Designing a nanobody against a Nostoc DUF4142 domain

The binder covers a patch of the target formed by two helical stretches and the loops that follow them, where hydrophobic side chains lie among acidic ones. The target is a DUF4142 domain-containing protein from Nostoc, possibly one domain of it, and the binder is a nanobody (VHH). All structures here are computer models of the pair, and every binding outcome is a prediction drawn from them, not a measurement.

Target sequence: MHEVSKQTIETAQKHAQKSIEHSKEVQELGKSLQTDDQIEPEQKERIEAYGETMHEHAQKFEELAHRLIKDPSTDVFSEVVEEHIKVNQAHIEATKEFQKIEPPA

Starting nanobody: QVQLVESGGGLVQPGGSLRLSCAASRSIYAVNTVGWYRQAPGKERESVASHKVGRPPEYADSVKGRFTISRDNAKNTVYLQMNSLKPEDTAVYYCTTRYLGEEEESWGQGTQVTVSS

Backbone model:
């Protein structure tokens, strides 16, 4: 009975595409750091893990956003929102890890 | 929030070379995109070189094969190597960085490059 608007669907699509792009940026930045011996291995592992988590949820978010086109129900939208939140949480954590990296003195 | 300071500009004869440096006031380990732009008198600002981590560098057609963008994270510095300079390369050159998670680029104040006999 309750359906989300066309504008909501379009917004979800836009955010999903941005989430995929951002997750790829996180993963590529993390990959570029793997050969830097000045960065602690444990920090490299955390960055990689957050990037993988972010990308996984970004993919689910995108899939659900596409599904929302065919089934604009509030049930599908709730799943879209849940995955978007998980993407954002992983993005925040990855950003915090990158911000902790200091150049050598 | 980050301050970018360009240096290495100056007066050079056609055919000469210059290396521009862009010193960042904070760590650039979290910068996913670096760029160089230029603005000649009476013209709009244009992208010269851009490098997004994980992708090949991109260059304006007018500078391909002559200019090279690079970065050194440990030194918090972005570079533009400019070879085979021509009078048409005369401009103020600006460095940019975009940190992961930010929508907007940070910009430096610019450094003047003049290519003249």

Residues are numbered sequentially along each chain, not by an antibody scheme. In the starting model, the binder's CDR1 (S27, Y29, A30) lies against target L33, D36, I39, F98 and I101. Binder V53 in CDR2 rests on target E28 and L29, and binder L100 in CDR3 on target E25, V26, L29 and F98. Binder N32, K52 and R98 make polar contacts with target E25, while framework residue A74 meets target P104. Each mutant carries one swap in the binder and is compared with the current lead, the best design so far, which at first is the starting nanobody.

1. If N32Q is made in CDR1, the binder is predicted to bind about equally well. Asparagine forms a hydrogen bond with target E25, whereas glutamine, with the same amide on a longer stem, packs against that residue instead. The trade appears roughly even, which suggests that this hydrogen bond is replaceable. The current lead keeps N32.

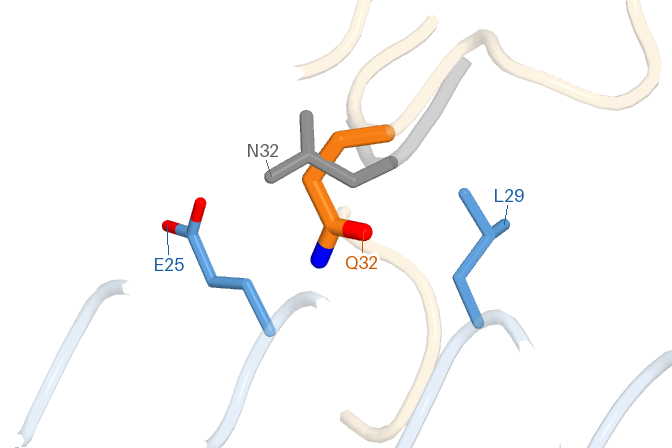
N32Q beside target E25 and L29, with the old side chain in gray, the new one in orange and target residues in blue. Dashes in these pictures mark polar contacts in a single prediction; the text counts only contacts that most of the models share.

2. V53W in CDR2 leaves the predicted hold on the target far looser than that of the current lead. Valine sits against target E28 and L29, on the side of a helix. With tryptophan, the model finds no reliable way to seat the binder, so there are no new contacts to read. The large double ring is probably too bulky for a place that a compact side chain fills. V53 stays.

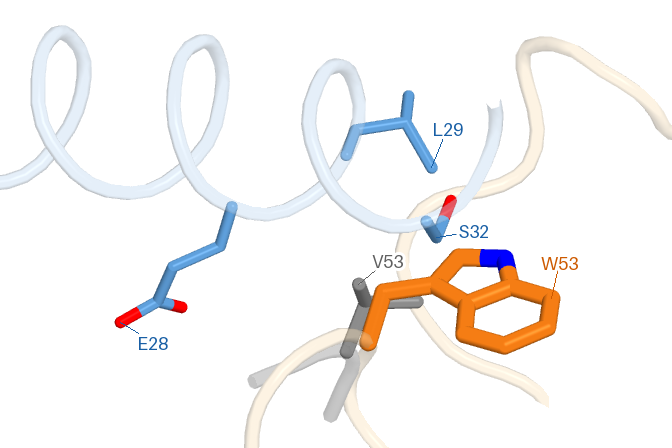
V53W near target E28, L29 and S32.

3. For L100T in CDR3, predicted affinity is diminished. Leucine lies against target V26, L29 and F98, a hydrophobic cluster drawn from both helical stretches, and also touches target E25. The mutant has no dependable bound arrangement. Threonine is shorter and carries a hydroxyl, so it probably covers this oily surface less well. The swap is dropped.

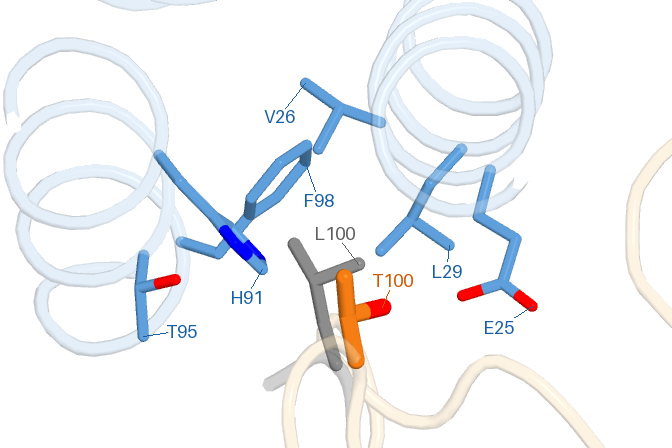
L100T, overlaid on the earlier design's pose, with target E25, V26, L29, H91, T95 and F98.

4. Y29Q in CDR1 is flagged for a large predicted loss of affinity. Tyrosine does two jobs here, packing against target L33, D36, I39 and I101 and forming a hydrogen bond with D36. The glutamine mutant cannot be placed with any certainty. A smaller, neutral amide can form hydrogen bonds, but may be unable to cover the hydrophobic residues and engage the aspartate at once. The current lead is unchanged.

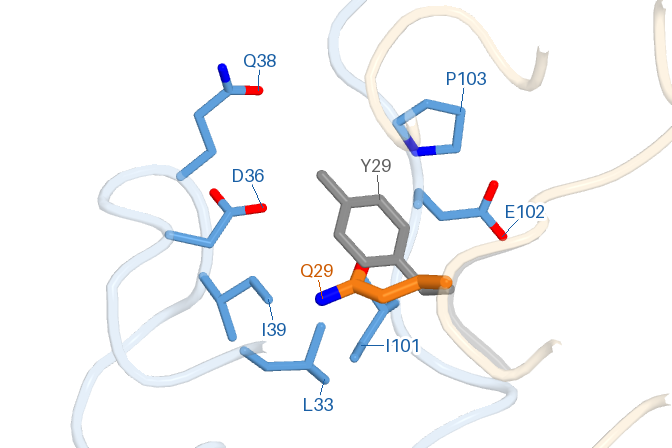
Y29Q, overlaid on the earlier design's pose, with target L33, D36, Q38, I39 and I101.

5. The L100R mutant, modelled with the target, appears to be a far weaker binder. It gives up leucine's CDR3 contacts with target E25, V26, L29 and F98, and no trustworthy complex emerges. Although E25 could in principle pair with arginine, the rest of this site is largely nonpolar. The likely problem is the cost of burying a charge there, and the swap is not kept.

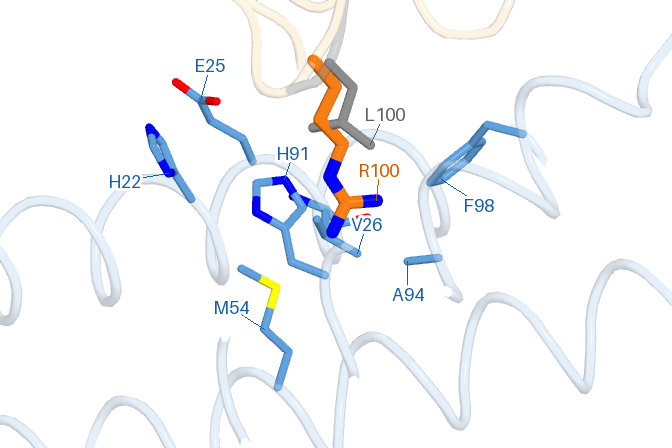
L100R, overlaid on the earlier design's pose, with target H22, E25, V26, H91 and F98.

6. V53H in CDR2 is predicted to disfavor binding strongly. Valine's fit against target E28 and L29 gives way to an uncertain placement of the whole binder. Histidine is smaller and more polar than tryptophan, yet fares similarly. Both have rigid, flat rings, so shape and bulk are a plausible common cause. The current lead retains valine.

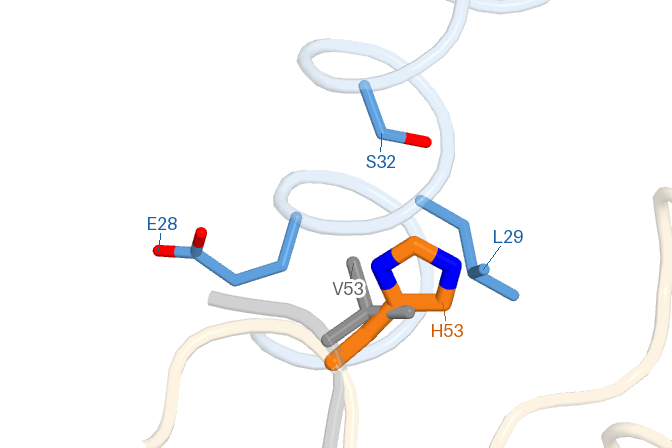
V53H alongside target E28, L29 and S32.

7. With S27N in CDR1, the binder is expected to bind about as well as the current lead. Serine makes a hydrogen bond to the backbone of target I101, in the loop near the end of the chain. Asparagine keeps that bond and adds packing against target P103, while binder N32 picks up packing against target E25. A modestly larger polar residue seems to fit, but the added contacts bring no clear benefit. S27 remains.

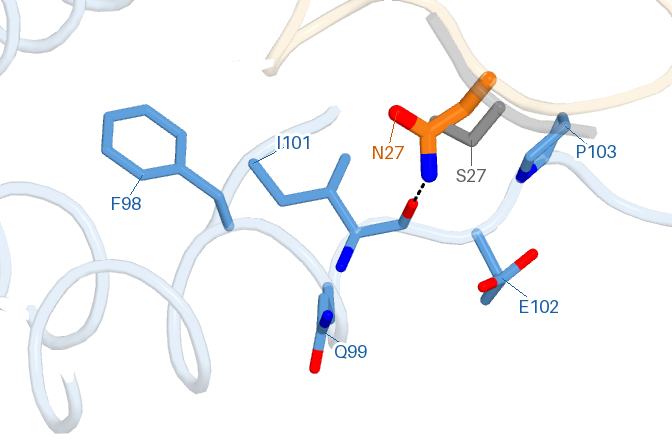
S27N with target F98, Q99, I101, E102 and P103.

8. S27L loosens the binder's predicted grip. Serine's hydrogen bond to the backbone of target I101 has no identifiable replacement, because the mutant does not settle into a credible complex. Leucine is close to asparagine in size, so the difference may lie in polarity: exposed loop backbone is a poor partner for a purely hydrocarbon side chain. The swap is set aside.

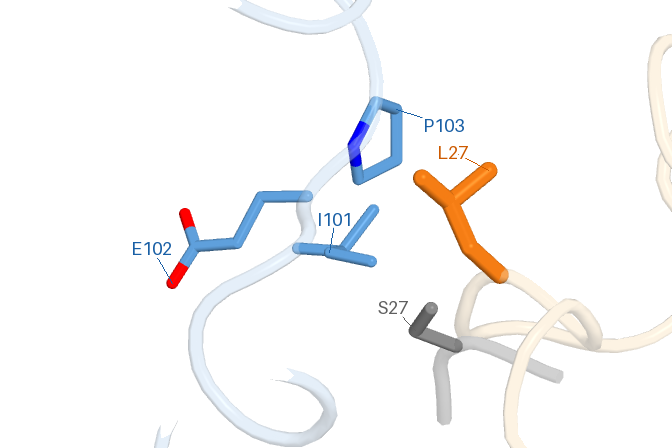
S27L next to target I101, E102 and P103.

9. For A30V in CDR1, computed affinity falls sharply. Alanine's methyl group rests against target F98, and with valine the binder's position becomes unreliable. More hydrocarbon beside a phenylalanine might seem attractive, but it helps only if there is room. The result suggests that CDR1 already lies too close to the target here to admit a branched side chain. The current lead stands.

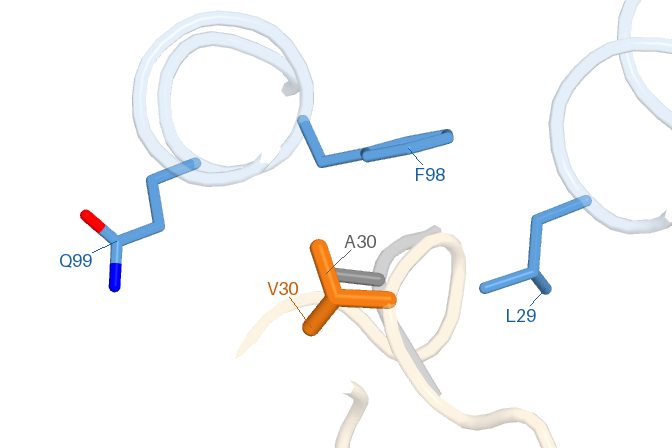
A30V near target L29, F98 and Q99.

10. V31P in CDR1 raises a flag for a major drop in predicted affinity. Valine only grazes target L29, so lost contact hardly explains the result, and the mutant yields no convincing complex. Proline restricts the backbone and removes its amide hydrogen. It may therefore distort the loop that presents the neighboring binder residues to the target. V31 is retained.

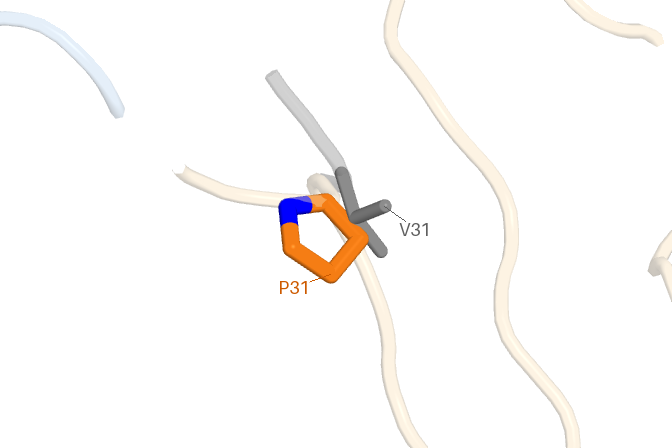
V31P, with no target residue close enough to be drawn.

11. In the model, the R98P mutant looks like a much weaker binder. Arginine in CDR3 forms a salt bridge with target E25, whereas the proline mutant has no well-defined place on the target. The swap removes a positive charge and also constrains the backbone at the base of CDR3. Either could be responsible, and this mutant cannot separate them. R98 stays.

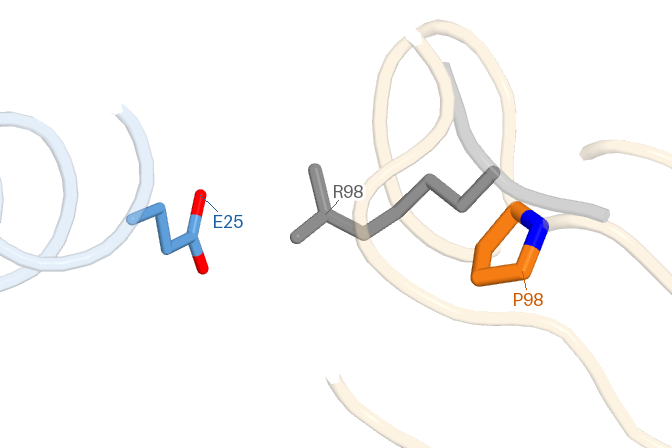
R98P, overlaid on the earlier design's pose, with target E25.

12. L100A in CDR3 works against binding in the prediction. Leucine reaches target E25, V26, L29 and F98, but with alanine the binding arrangement is left in doubt. Alanine is nonpolar and still loses ground, as threonine does. Hydrophobic character alone thus seems insufficient, and the side chain probably needs enough length to fill the site. The current lead keeps leucine.

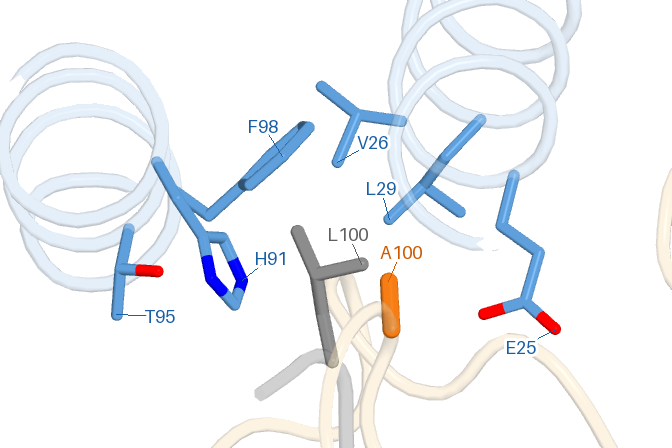
L100A with target E25, V26, L29, H91, T95 and F98.

13. If G101S is made in CDR3, predicted binding stays about the same. Glycine makes only glancing contact with target H91, while serine packs against target T95 on the same helical stretch. There appears to be room for a small side chain, though little reward for adding one. The swap is not carried forward.

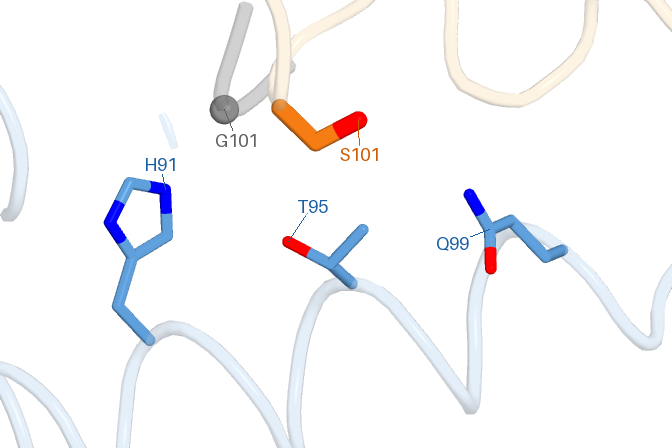
G101S beside target H91, T95 and Q99.

14. Y29R in CDR1 makes the predicted hold on the target far tighter. Arginine preserves tyrosine's packing against target L33, I39 and I101, and turns the hydrogen bond with target D36 into a salt bridge. Elsewhere, binder S27 exchanges its hydrogen bond to target I101 for packing, framework N76 comes against target P104, and binder L100 loses contact with target E25. The likely source of the gain is that arginine's long stem lies along the hydrophobic residues while its charged tip pairs with the aspartate, a combination glutamine cannot offer. This mutant becomes the current lead, and subsequent swaps are made on it.

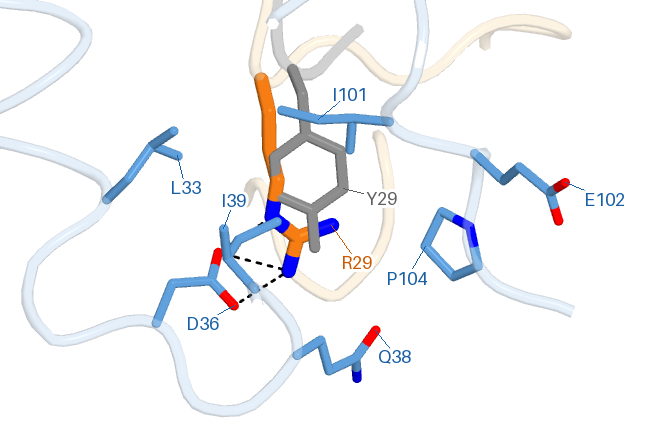
Y29R with target L33, D36, Q38, I39 and I101.

15. For R26E in CDR1, predicted affinity drops below that of the current lead. Arginine merely brushes target Q99 and P103, and glutamate brushes only P103. Such faint contacts do not explain the loss. One possibility is that reversing the charge weakens longer-range attraction to an acidic surface, which includes target E102. The binder keeps R26.

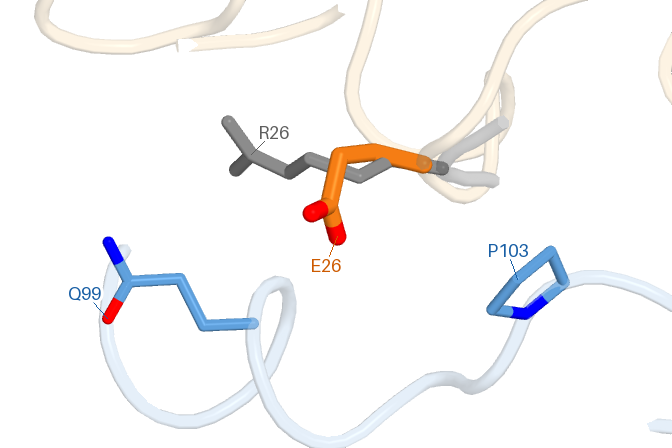
R26E near target Q99 and P103.

16. A30L in CDR1 is marked as a severe loss of predicted affinity. Alanine packs against target F98, while the leucine mutant cannot be seated reliably. Leucine branches farther from the backbone than valine does, but moving the branch does not help. Together, the valine and leucine mutants point to a shortage of space at this position. The swap is discarded.

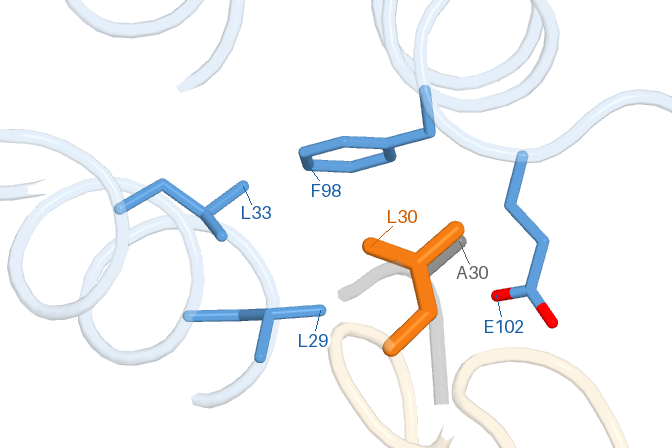
A30L among target L29, L33, F98 and E102.

17. Modelled in the complex, the L100F mutant comes out as a weaker binder. In the current lead, this CDR3 leucine contacts target V26, L29 and F98. Phenylalanine keeps those partners and extends to target E25, H91, A94 and T95, so the contacts alone do not account for the decline. The rigid ring may fit less comfortably despite touching more of the target. Leucine stays.

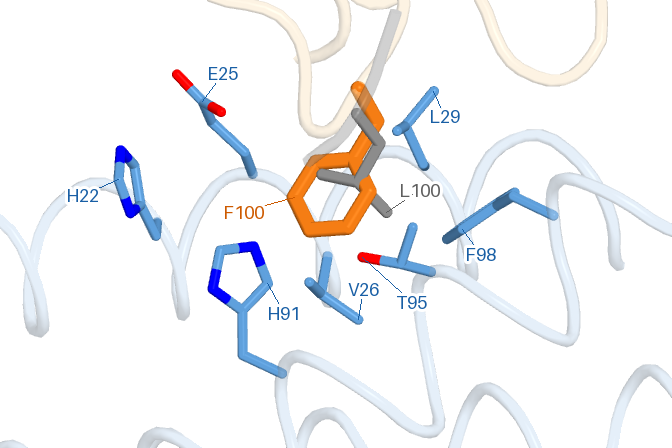
L100F with target H22, E25, V26, L29, H91, T95 and F98.

18. A30G in CDR1 is predicted to favor binding. Alanine packs against target F98, whereas glycine comes only lightly into contact with target L29 and F98. Less contact is not in itself an explanation, but the result agrees with the crowding inferred from valine and leucine. Removing the methyl group may relieve strain, or glycine's flexible backbone may let CDR1 settle more easily. The mutant, carrying Y29R/A30G, becomes the current lead.

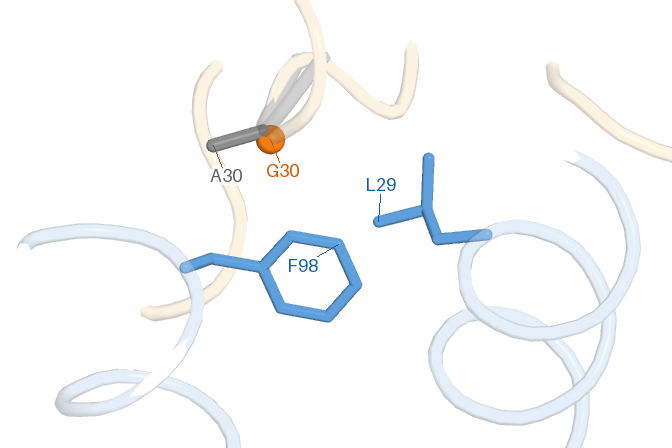
A30G beside target L29 and F98.

19. If S27M is made in CDR1, the binder is expected to bind far worse. In the current lead, serine packs against target I101, and with methionine no reliable complex is found. Serine's earlier hydrogen bond is already absent, so its loss cannot be the reason. Taken with the leucine and asparagine mutants, this suggests that the spot beside the target's loop suits short polar side chains better than larger hydrophobic ones. S27 is kept.

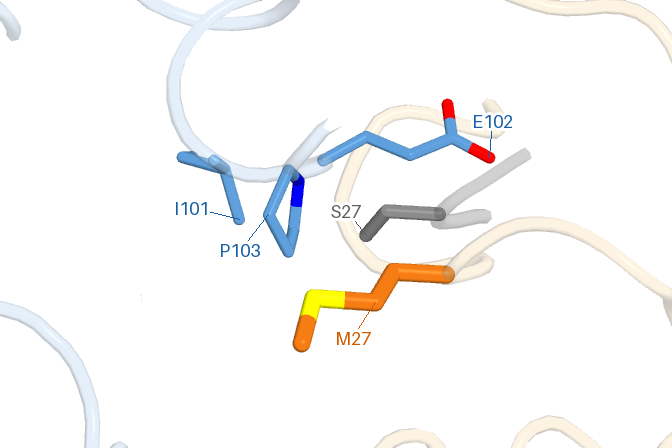
S27M next to target I101, E102 and P103.

The best design overall is Y29R/A30G, which is predicted to bind far better than the starting nanobody and has a confidently modelled interface.

Final nanobody: QVQLVESGGGLVQPGGSLRLSCAASRSIRGVNTVGWYRQAPGKERESVASHKVGRPPEYADSVKGRFTISRDNAKNTVYLQMNSLKPEDTAVYYCTTRYLGEEEESWGQGTQVTVSS

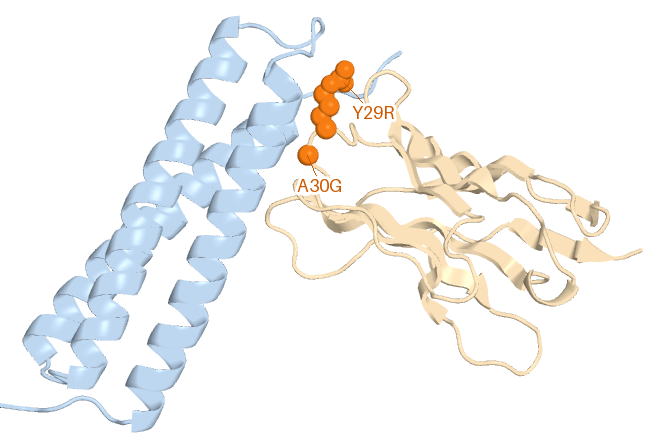
The whole final complex, with the target in pale blue, the binder in pale orange and the changes from the start, Y29R/A30G, as orange spheres.

For this target, the predictions favor a binder that covers the hydrophobic patches and places positive charges at their acidic edges. Binder position 29 is best served by arginine, which in the final model packs against target L33, D36, I39 and I101, forms a salt bridge with D36 and makes a hydrogen bond to target Q38. At binder position 100, leucine is preferred against target V26, L29, H91 and F98, ahead of shorter, aromatic or charged replacements. Target E25 is held by a salt bridge from binder R98 and a hydrogen bond from binder N32, where glutamine does about as well.

Around these anchors, the predictions favor small side chains on the binder: glycine at 30 beside target F98, valine at 53 against target E28 and L29, and serine at 27 beside target I101. Asparagine at binder position 27 and serine at binder position 101 appear tolerated, though both were tried only on the starting design. Framework N76 adds contact with target P104, but its contribution is untested. The binder changes to avoid, by these predictions, are added bulk at 30, rings at 53, large hydrophobic side chains at 27, glutamine at 29, glutamate at 26, and proline at 31 or 98.